# Mutating a minibinder against an Agromyces MarR regulator

The target is a MarR-family DNA-binding transcriptional regulator from Agromyces.

Target sequence: MSSAEEPLLEADDWTFFDGFVGMHFELARELDRRLQDDVGISQPDYGVLLTLFRTPERRLRPGALGEMMGWEKSRVSHHLTRMASRGLIERIECDTDGRGSLIVMTRLGRLAFLRATREHGRDIRTLFLDVLEPDERRAIADASARVRARIRELREAAAG

Starting binder sequence: SDDDDEDQNSPEYLELYEKIKAVVFGGASAEEAADFYNGLSPEQKETFQRMVNRLERVDPEDRNEKDEVVIAFLAVLLLGFL

Modelled complex:
């Protein structure tokens, strides 16, 4: 695994990799900061609102919402309570089976979600897309696809 | 505009819209949504671009259910980035 005789990566390889990874983390942090500053919600808040928004009935039991988000029950309960206290969602009674509650978006939550989605799109354009030339965008897209395909191929072979 | 609304009723728009709706309401992950988009034909990608462009041109008050499904799809893609 380790090569005592030769380095695993050349200096230019490290420089490129550090630049790529650093760009990703800086961009993600800036988008999160802007979401909080411009809309007043966190990334997890956005995820909950999206999960509700993409449901035809616009309402979900807390357990179903947690499963869709990949959250444990305690995290779901705690986070939904905080969102409710801020007026982004509310709990309504589930009359059909008499068990528990349904989570719905409030008007404030819906407006926050729609604004957040628009602001993210604008920020990605401004911070990332606009600084890239069309051939750079194409090169990044093609390279990304090859790297992801390689990872999937190797995972499939290892599972076999 | 009236041209934007007429485009929403074209066969290619409605066909793609139904596929996007199924992806969104079916609970697709960001990766699944991205794979769906990447599998679209060039013509379908152009139709999708018109769906997105409409969101920029049409006042929020004039957006309809089809527009909201497109917004949900975009949001699913954005969530995977973050």
């Amino acid at each position: 695994m380790s090569s005592a005789e030769e380095p695993l990566l050349e200096a230019d390889d490290w420089t490129f990799f550090d630049g790529f990874v650093g760009m990703h983390f800086e961009l993600a942090r800036e988008l999160d900061r802007r979401l909080q500053d411009d809309v007043g919600i966190s990334q997890p808040d956005y995820g909950v609102l999206l999960t509700l928004f993409r449901t035809p009935e616009r309402r979900l039991r807390p357990g179903a919402l947690g499963e869709m988000m990949g959250w444990e029950k305690s995290r779901v309960s705690h986070h939904l309570t905080r969102m409710a206290s801020r007026g982004l969602i509310e709990r309504i009674e589930c009359d059909t089976d008499g068990r528990g509650s349904l989570i719905v978006m409030t008007r404030l939550g819906r407006l926050a979600f729609l604004r957040a989605t628009r602001e993210h799109g604008r920020d990605i354009r401004t911070l990332f897309l606009d600084v890239l030339e069309p051939d750079e965008r194409r090169a990044i897209a093609d390279a990304s696809a090859r790297v992801r395909a390689r990872i999937r191929e190797l995972r499939e072979a290892a599972a076999g | 505009s009236d041209d934007d609304d007429e485009d929403q009723n074209s066969p290619e728009y409605l066909e793609l819209y139904e596929k996007i709706k199924a992806v969104v309401f079916g609970g697709a992950s960001a990766e699944e949504a991205a794979d769906f988009y990447n599998g679209l034909s060039p013509e379908q990608k152009e139709t999708f671009q018109r769906m997105v462009n409409r969101l920029e041109r049409v006042d929020p008050e004039d957006r309809n259910e089809k527009d909201e499904v497109v917004i949900a799809f975009l949001a699913v893609l954005l969530l995977g980035f973050l």

Every structure and outcome here was computed, and none was measured.

## E68Q

Glu68, in the binder's fifth helix, lay against the target's Phe53 and formed salt bridges with Arg58 and Arg110. Predicted affinity following E68Q turned out lower. Gln68 kept only the Phe53 contact, so the likely cost was surrendering the charge pairing with no replacement at that position. The starting design remained the parent.

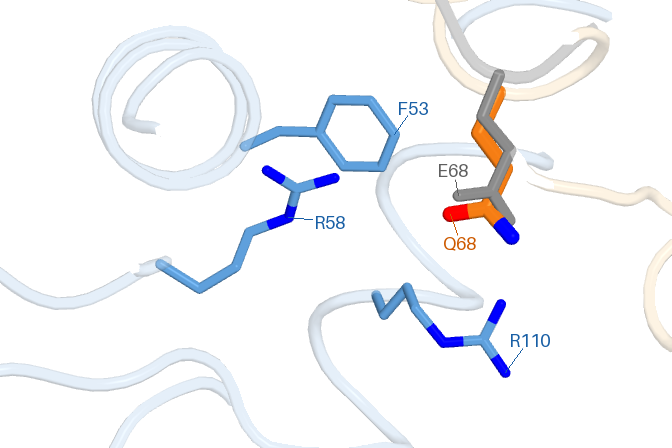
E68Q beside Phe53, Arg58 and Arg110, with the old side chain gray, the new one orange and target residues blue. The close-ups each come from a single predicted structure, whose polar contacts are dashed; the discussion ignores those that don't recur across predictions.

## R63Y

The binder's loop residue Arg63 sat near the target's Arg118, a like charge. R63Y improved predicted binding. Tyr63 settled against target Leu114, and nearby binder residues gained contacts with Arg115, Arg118 and Arg122. Removing the repulsion probably let the loop approach this positive surface. This candidate became the parent.

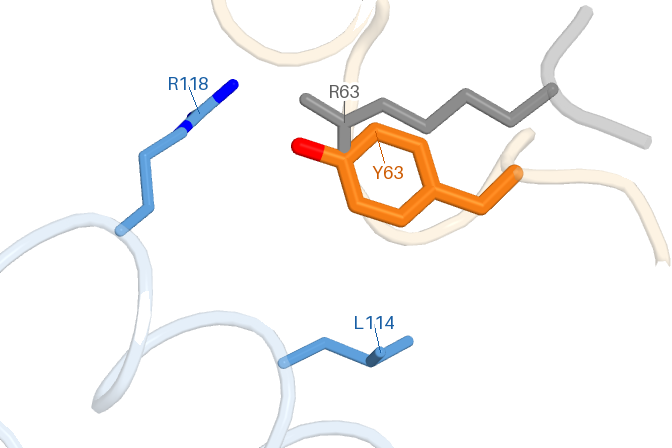
R63Y with the target's Leu114 and Arg118.

## E68W and L82I

The binder was changed at Glu68, with its salt bridges, and at the terminal Leu82, which grazed the target's Leu31, Gln43 and His120. No net effect on binding was predicted. Trp68 spread across target Phe53, Arg110 and Leu114, while Ile82 met Gln43 and His120. Added packing may have offset the lost bridges. Neither mutation was kept.

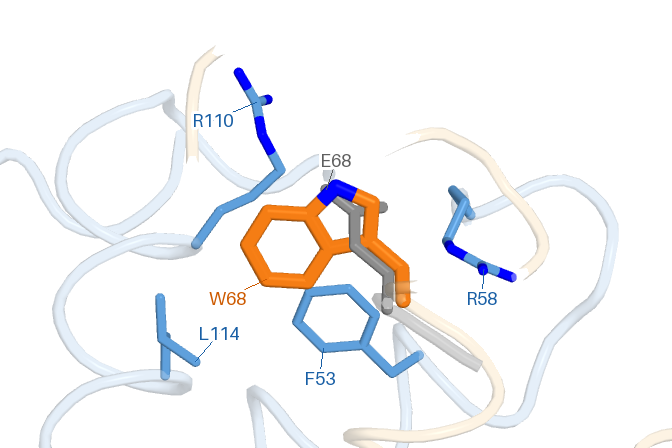
E68W with the target's Phe53, Arg58, Arg110 and Leu114.

## L78M

Leu78, in the binder's fifth helix, rested on the target's His120. Computed affinity following L78M was essentially unchanged. Met78 also reached Thr117 and Ile124, but broader nonpolar contact alone apparently offered little here. The parent kept leucine.

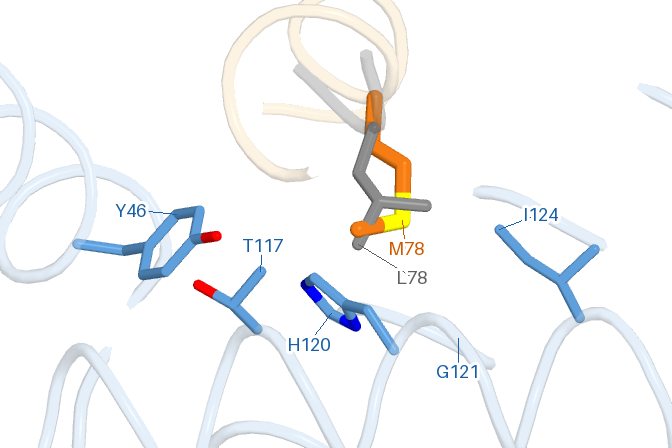
L78M among the target's Tyr46, Thr117, His120, Gly121 and Ile124.

## F25D and E68I

Phe25, in the binder's second helix, leaned on the target's Arg54 and Pro56, while Glu68 paired with Arg58 and Arg110. Together, F25D and E68I impaired modelled binding. Asp25 only brushed Arg54, and Ile68 retained just Phe53. Losing the aromatic ring, the salt bridges or both could explain the decline. The candidate was dropped.

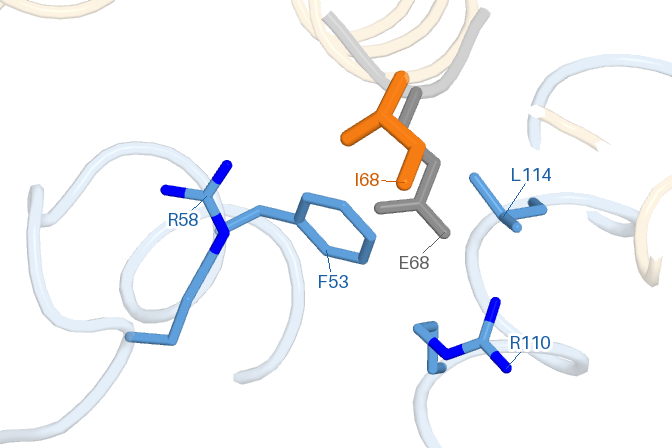
E68I with the target's Phe53, Arg58, Arg110 and Leu114.

## Y63D and L82S

These mutations replaced the binder's Tyr63, which covered target Leu114, and its loosely placed Leu82, near Leu31, Gln43 and His120. What followed was a large predicted loss of binding. Neither Asp63 nor Ser82 held a lasting contact with the target. Small polar residues probably left hydrophobic surface uncovered, though the blame could not be divided between them. The parent stood.

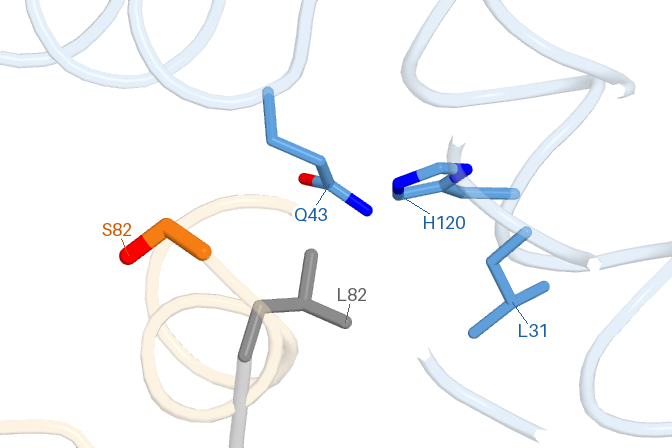
L82S with the target's Leu31, Gln43 and His120.

## Y63F and A72R

The binder's Tyr63 touched target Leu114, and Ala72, in the fifth helix, faced Phe53. Predicted affinity following Y63F and A72R turned out far lower. Phe63 preserved the Leu114 contact. Arg72 lay along Phe53 and Arg54 and hydrogen-bonded to the Phe53 backbone, but came close to the positive Arg58. Meanwhile, the binder's Val24 and Phe25 lost hold of Arg54. Crowding and repulsion from Arg72 seemed likely causes, although it was never tested alone. Both mutations were discarded.

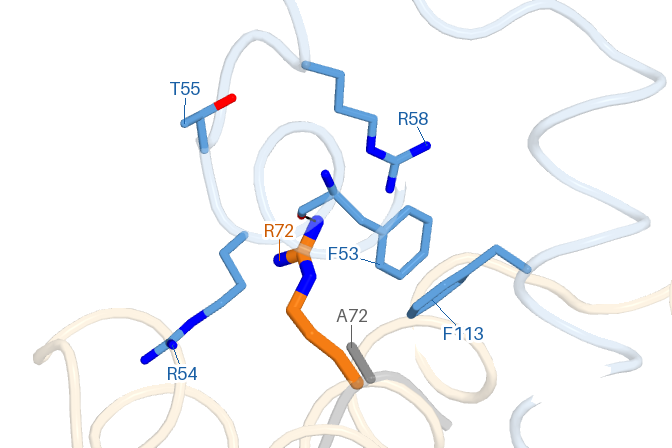
A72R among the target's Phe53, Arg54, Thr55, Arg58 and Phe113.

## L79Y

Leu79, late in the binder's fifth helix, contacted the target's Leu50. L79Y did not move predicted binding appreciably. Tyr79 kept Leu50 and added Gln43, Tyr46 and Gly47, suggesting room for a ring but little reward for one. It was not adopted.

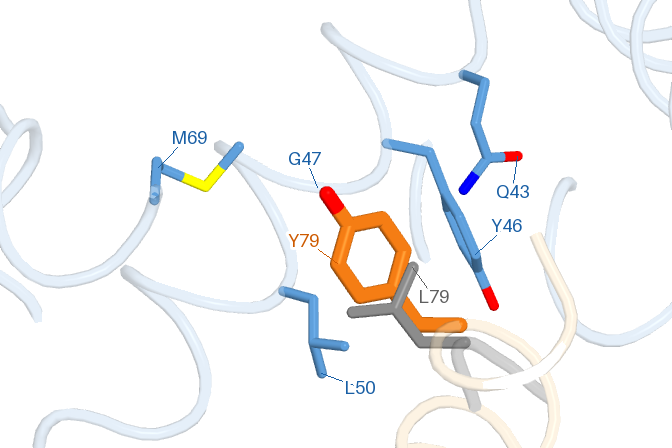
L79Y with the target's Gln43, Tyr46, Gly47, Leu50 and Met69.

## E68V

Valine alone replaced the binder's Glu68, the partner of target Phe53, Arg58 and Arg110. No net change in computed binding followed. Val68 lost the salt bridges but touched Leu114 as well as Phe53. Tryptophan had also reached Leu114, whereas glutamine and isoleucine had not, so that contact may have compensated for the charge. The parent retained glutamate.

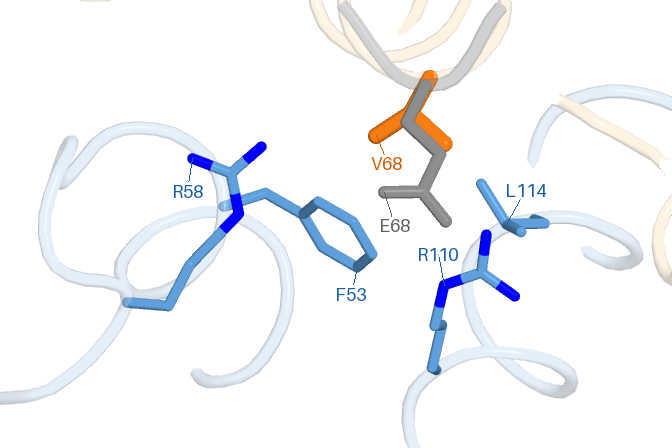
E68V with the target's Phe53, Arg58, Arg110 and Leu114.

## E61K

The binder's loop residue Glu61 touched target Leu111 and formed a salt bridge with Arg115. Predicted affinity following E61K turned out about the same. Lys61 kept Leu111 and lost the bridge, while the binder's Asp35 gained bridges to Arg148 and Arg152. Those may have compensated, or the original pair mattered little. The mutation was set aside.

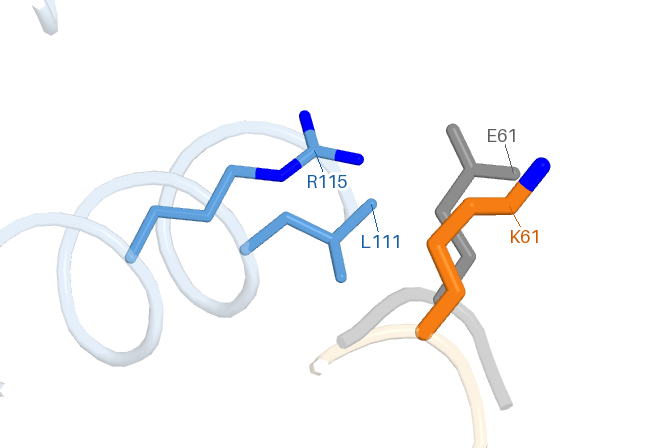
E61K with the target's Leu111 and Arg115.

## A28V

Ala28, in a binder loop, made a backbone hydrogen bond to the target's Arg54. A28V left modelled binding much as it was. Val28 made the same bond, as one would expect of a main-chain interaction. Alanine stayed in the parent.

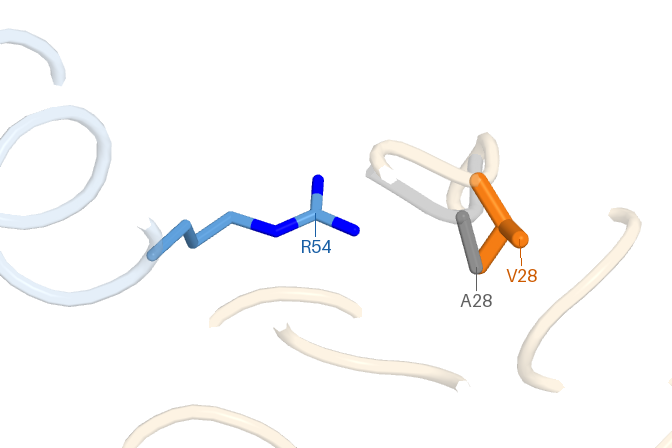
A28V beside the target's Arg54.

## E68V and I71A

Here the replacement of binder Glu68 was combined with shortening Ile71, which lay on the target's Leu114 and Thr117 one helical turn later. The predicted result was no net effect. Val68 again met Phe53 and Leu114, while Ala71 only skimmed Phe113, Leu114 and Thr117. Since E68V alone was also neutral, the bulk of Ile71 appeared dispensable. The parent was unchanged.

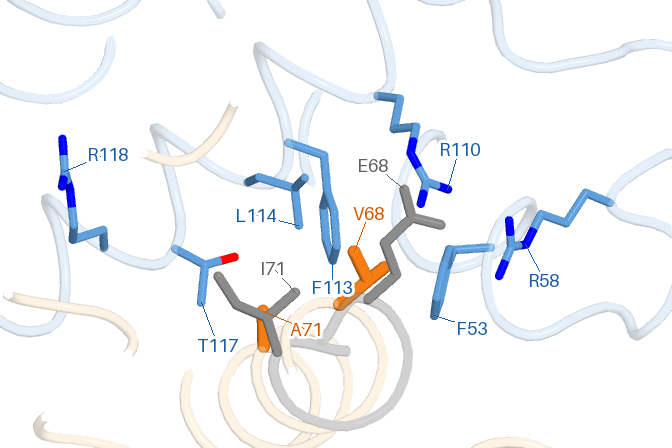
E68V and I71A with the target's Phe53, Arg58, Arg110, Phe113, Leu114, Thr117 and Arg118.

## I71N and L78Q

The binder's Ile71 contacted target Leu114 and Thr117, and its Leu78 contacted His120. Predicted affinity following I71N and L78Q turned out higher. Asn71 kept both contacts and hydrogen-bonded to Thr117. Gln78 nestled against Thr117, His120 and Ile124, with hydrogen bonds to Tyr46 and the Thr117 backbone.

Methionine had reached similar surface without benefit, so the amides' ability to satisfy polar groups was the likely advantage. Neither mutation was isolated, and both went into the new parent.

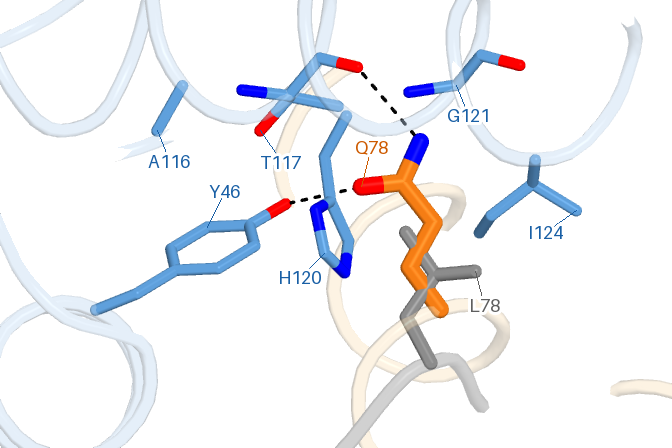
L78Q among the target's Tyr46, Ala116, Thr117, His120, Gly121 and Ile124.

## E56P

Glu56, in the binder's fourth helix, formed a salt bridge with the target's Arg122. E56P made little difference to computed binding. Pro56 merely grazed Arg118, but the neighbouring loop gained contacts, including a hydrogen bond from binder Tyr63 to Arg118, perhaps balancing the loss. Proline was not carried forward.

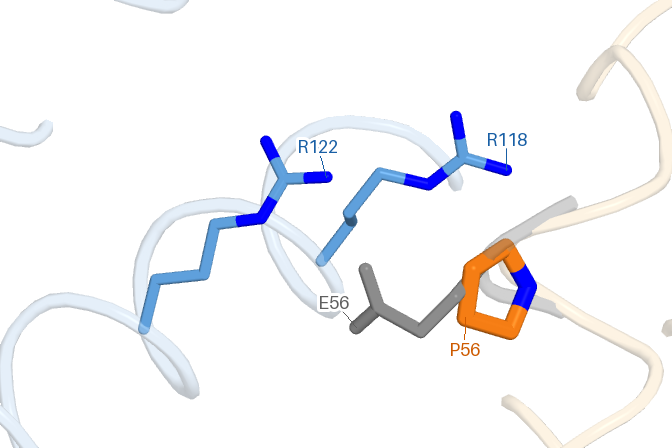
E56P with the target's Arg118 and Arg122.

## D5E and E6A

The binder was changed at Asp5 and Glu6, first-helix residues with no persistent target contact. No net effect on binding was predicted. Glu5 and Ala6 likewise stayed clear of the target, which probably explained the result. Neither was retained.

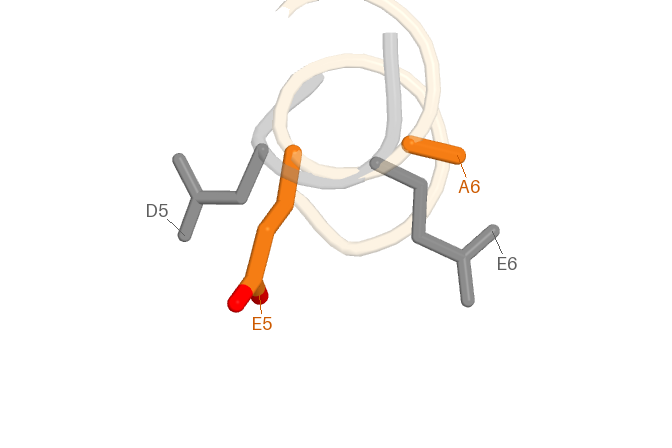
D5E and E6A, with no target residue near enough to draw.

## L79M

In the current parent, binder Leu79 rested against the target's Tyr46 and Leu50. Predicted affinity following L79M was about the same. Met79 kept both and added Gly47. As with tyrosine, extra reach seemed to add little, and leucine stayed.

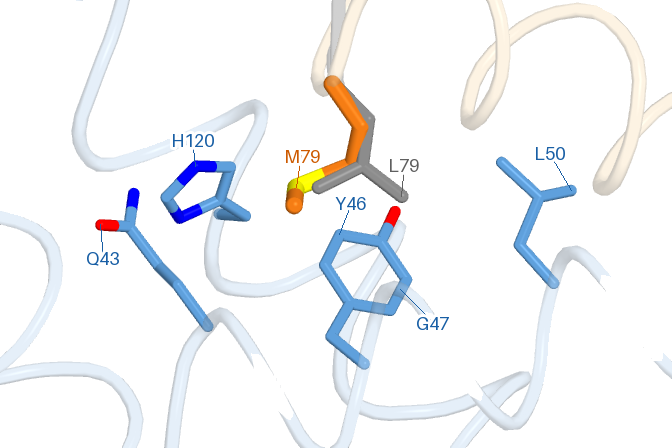
L79M with the target's Gln43, Tyr46, Gly47, Leu50 and His120.

## The final design

The best design carried R63Y, I71N and L78Q. It was predicted to bind far better than the starting binder, with a confidently modelled interface.

Final binder sequence: SDDDDEDQNSPEYLELYEKIKAVVFGGASAEEAADFYNGLSPEQKETFQRMVNRLERVDPEDYNEKDEVVNAFLAVLQLGFL

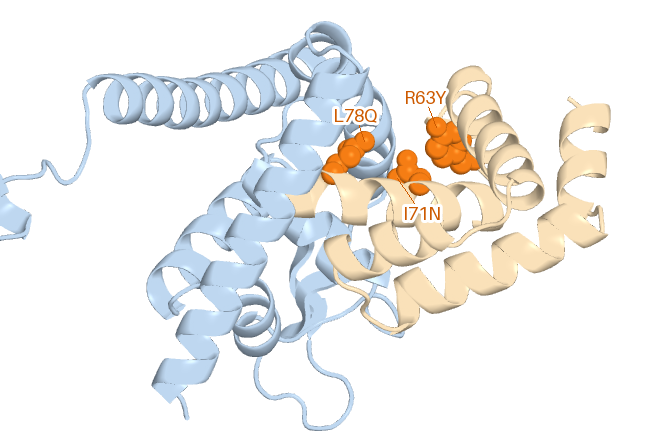
The final complex, with the target pale blue, the binder pale orange and the mutated side chains as orange spheres.

## What the predictions favor

The binder's fifth helix carried much of the interface. Ala72, Ala75, Val76 and Leu79 covered the target's Tyr46, Leu50, Phe53 and Phe113, while Phe81 met Leu27 and Leu31. The predictions favored keeping this face nonpolar, with no benefit from larger residues at 79. Alongside it, they favored Asn71 and Gln78 together, hydrogen-bonding to target Thr117 and Tyr46.

Outside that helix, the predictions favored tyrosine at binder position 63, against target Leu114. Phe25 and nearby backbone groups held target Arg54, and the backbone at 55 and 58 held Arg118. Binder position 68 appeared to need either glutamate, paired with Arg110, or a hydrophobic side chain reaching Leu114. The salt bridges from 56 and 61 were individually expendable.

The predictions argued against arginine at binder position 63 and probably 72, both near target arginines, and against glutamine at 68. Small polar replacements at 25, 63 and 82 also looked risky, although each was tested only alongside another mutation.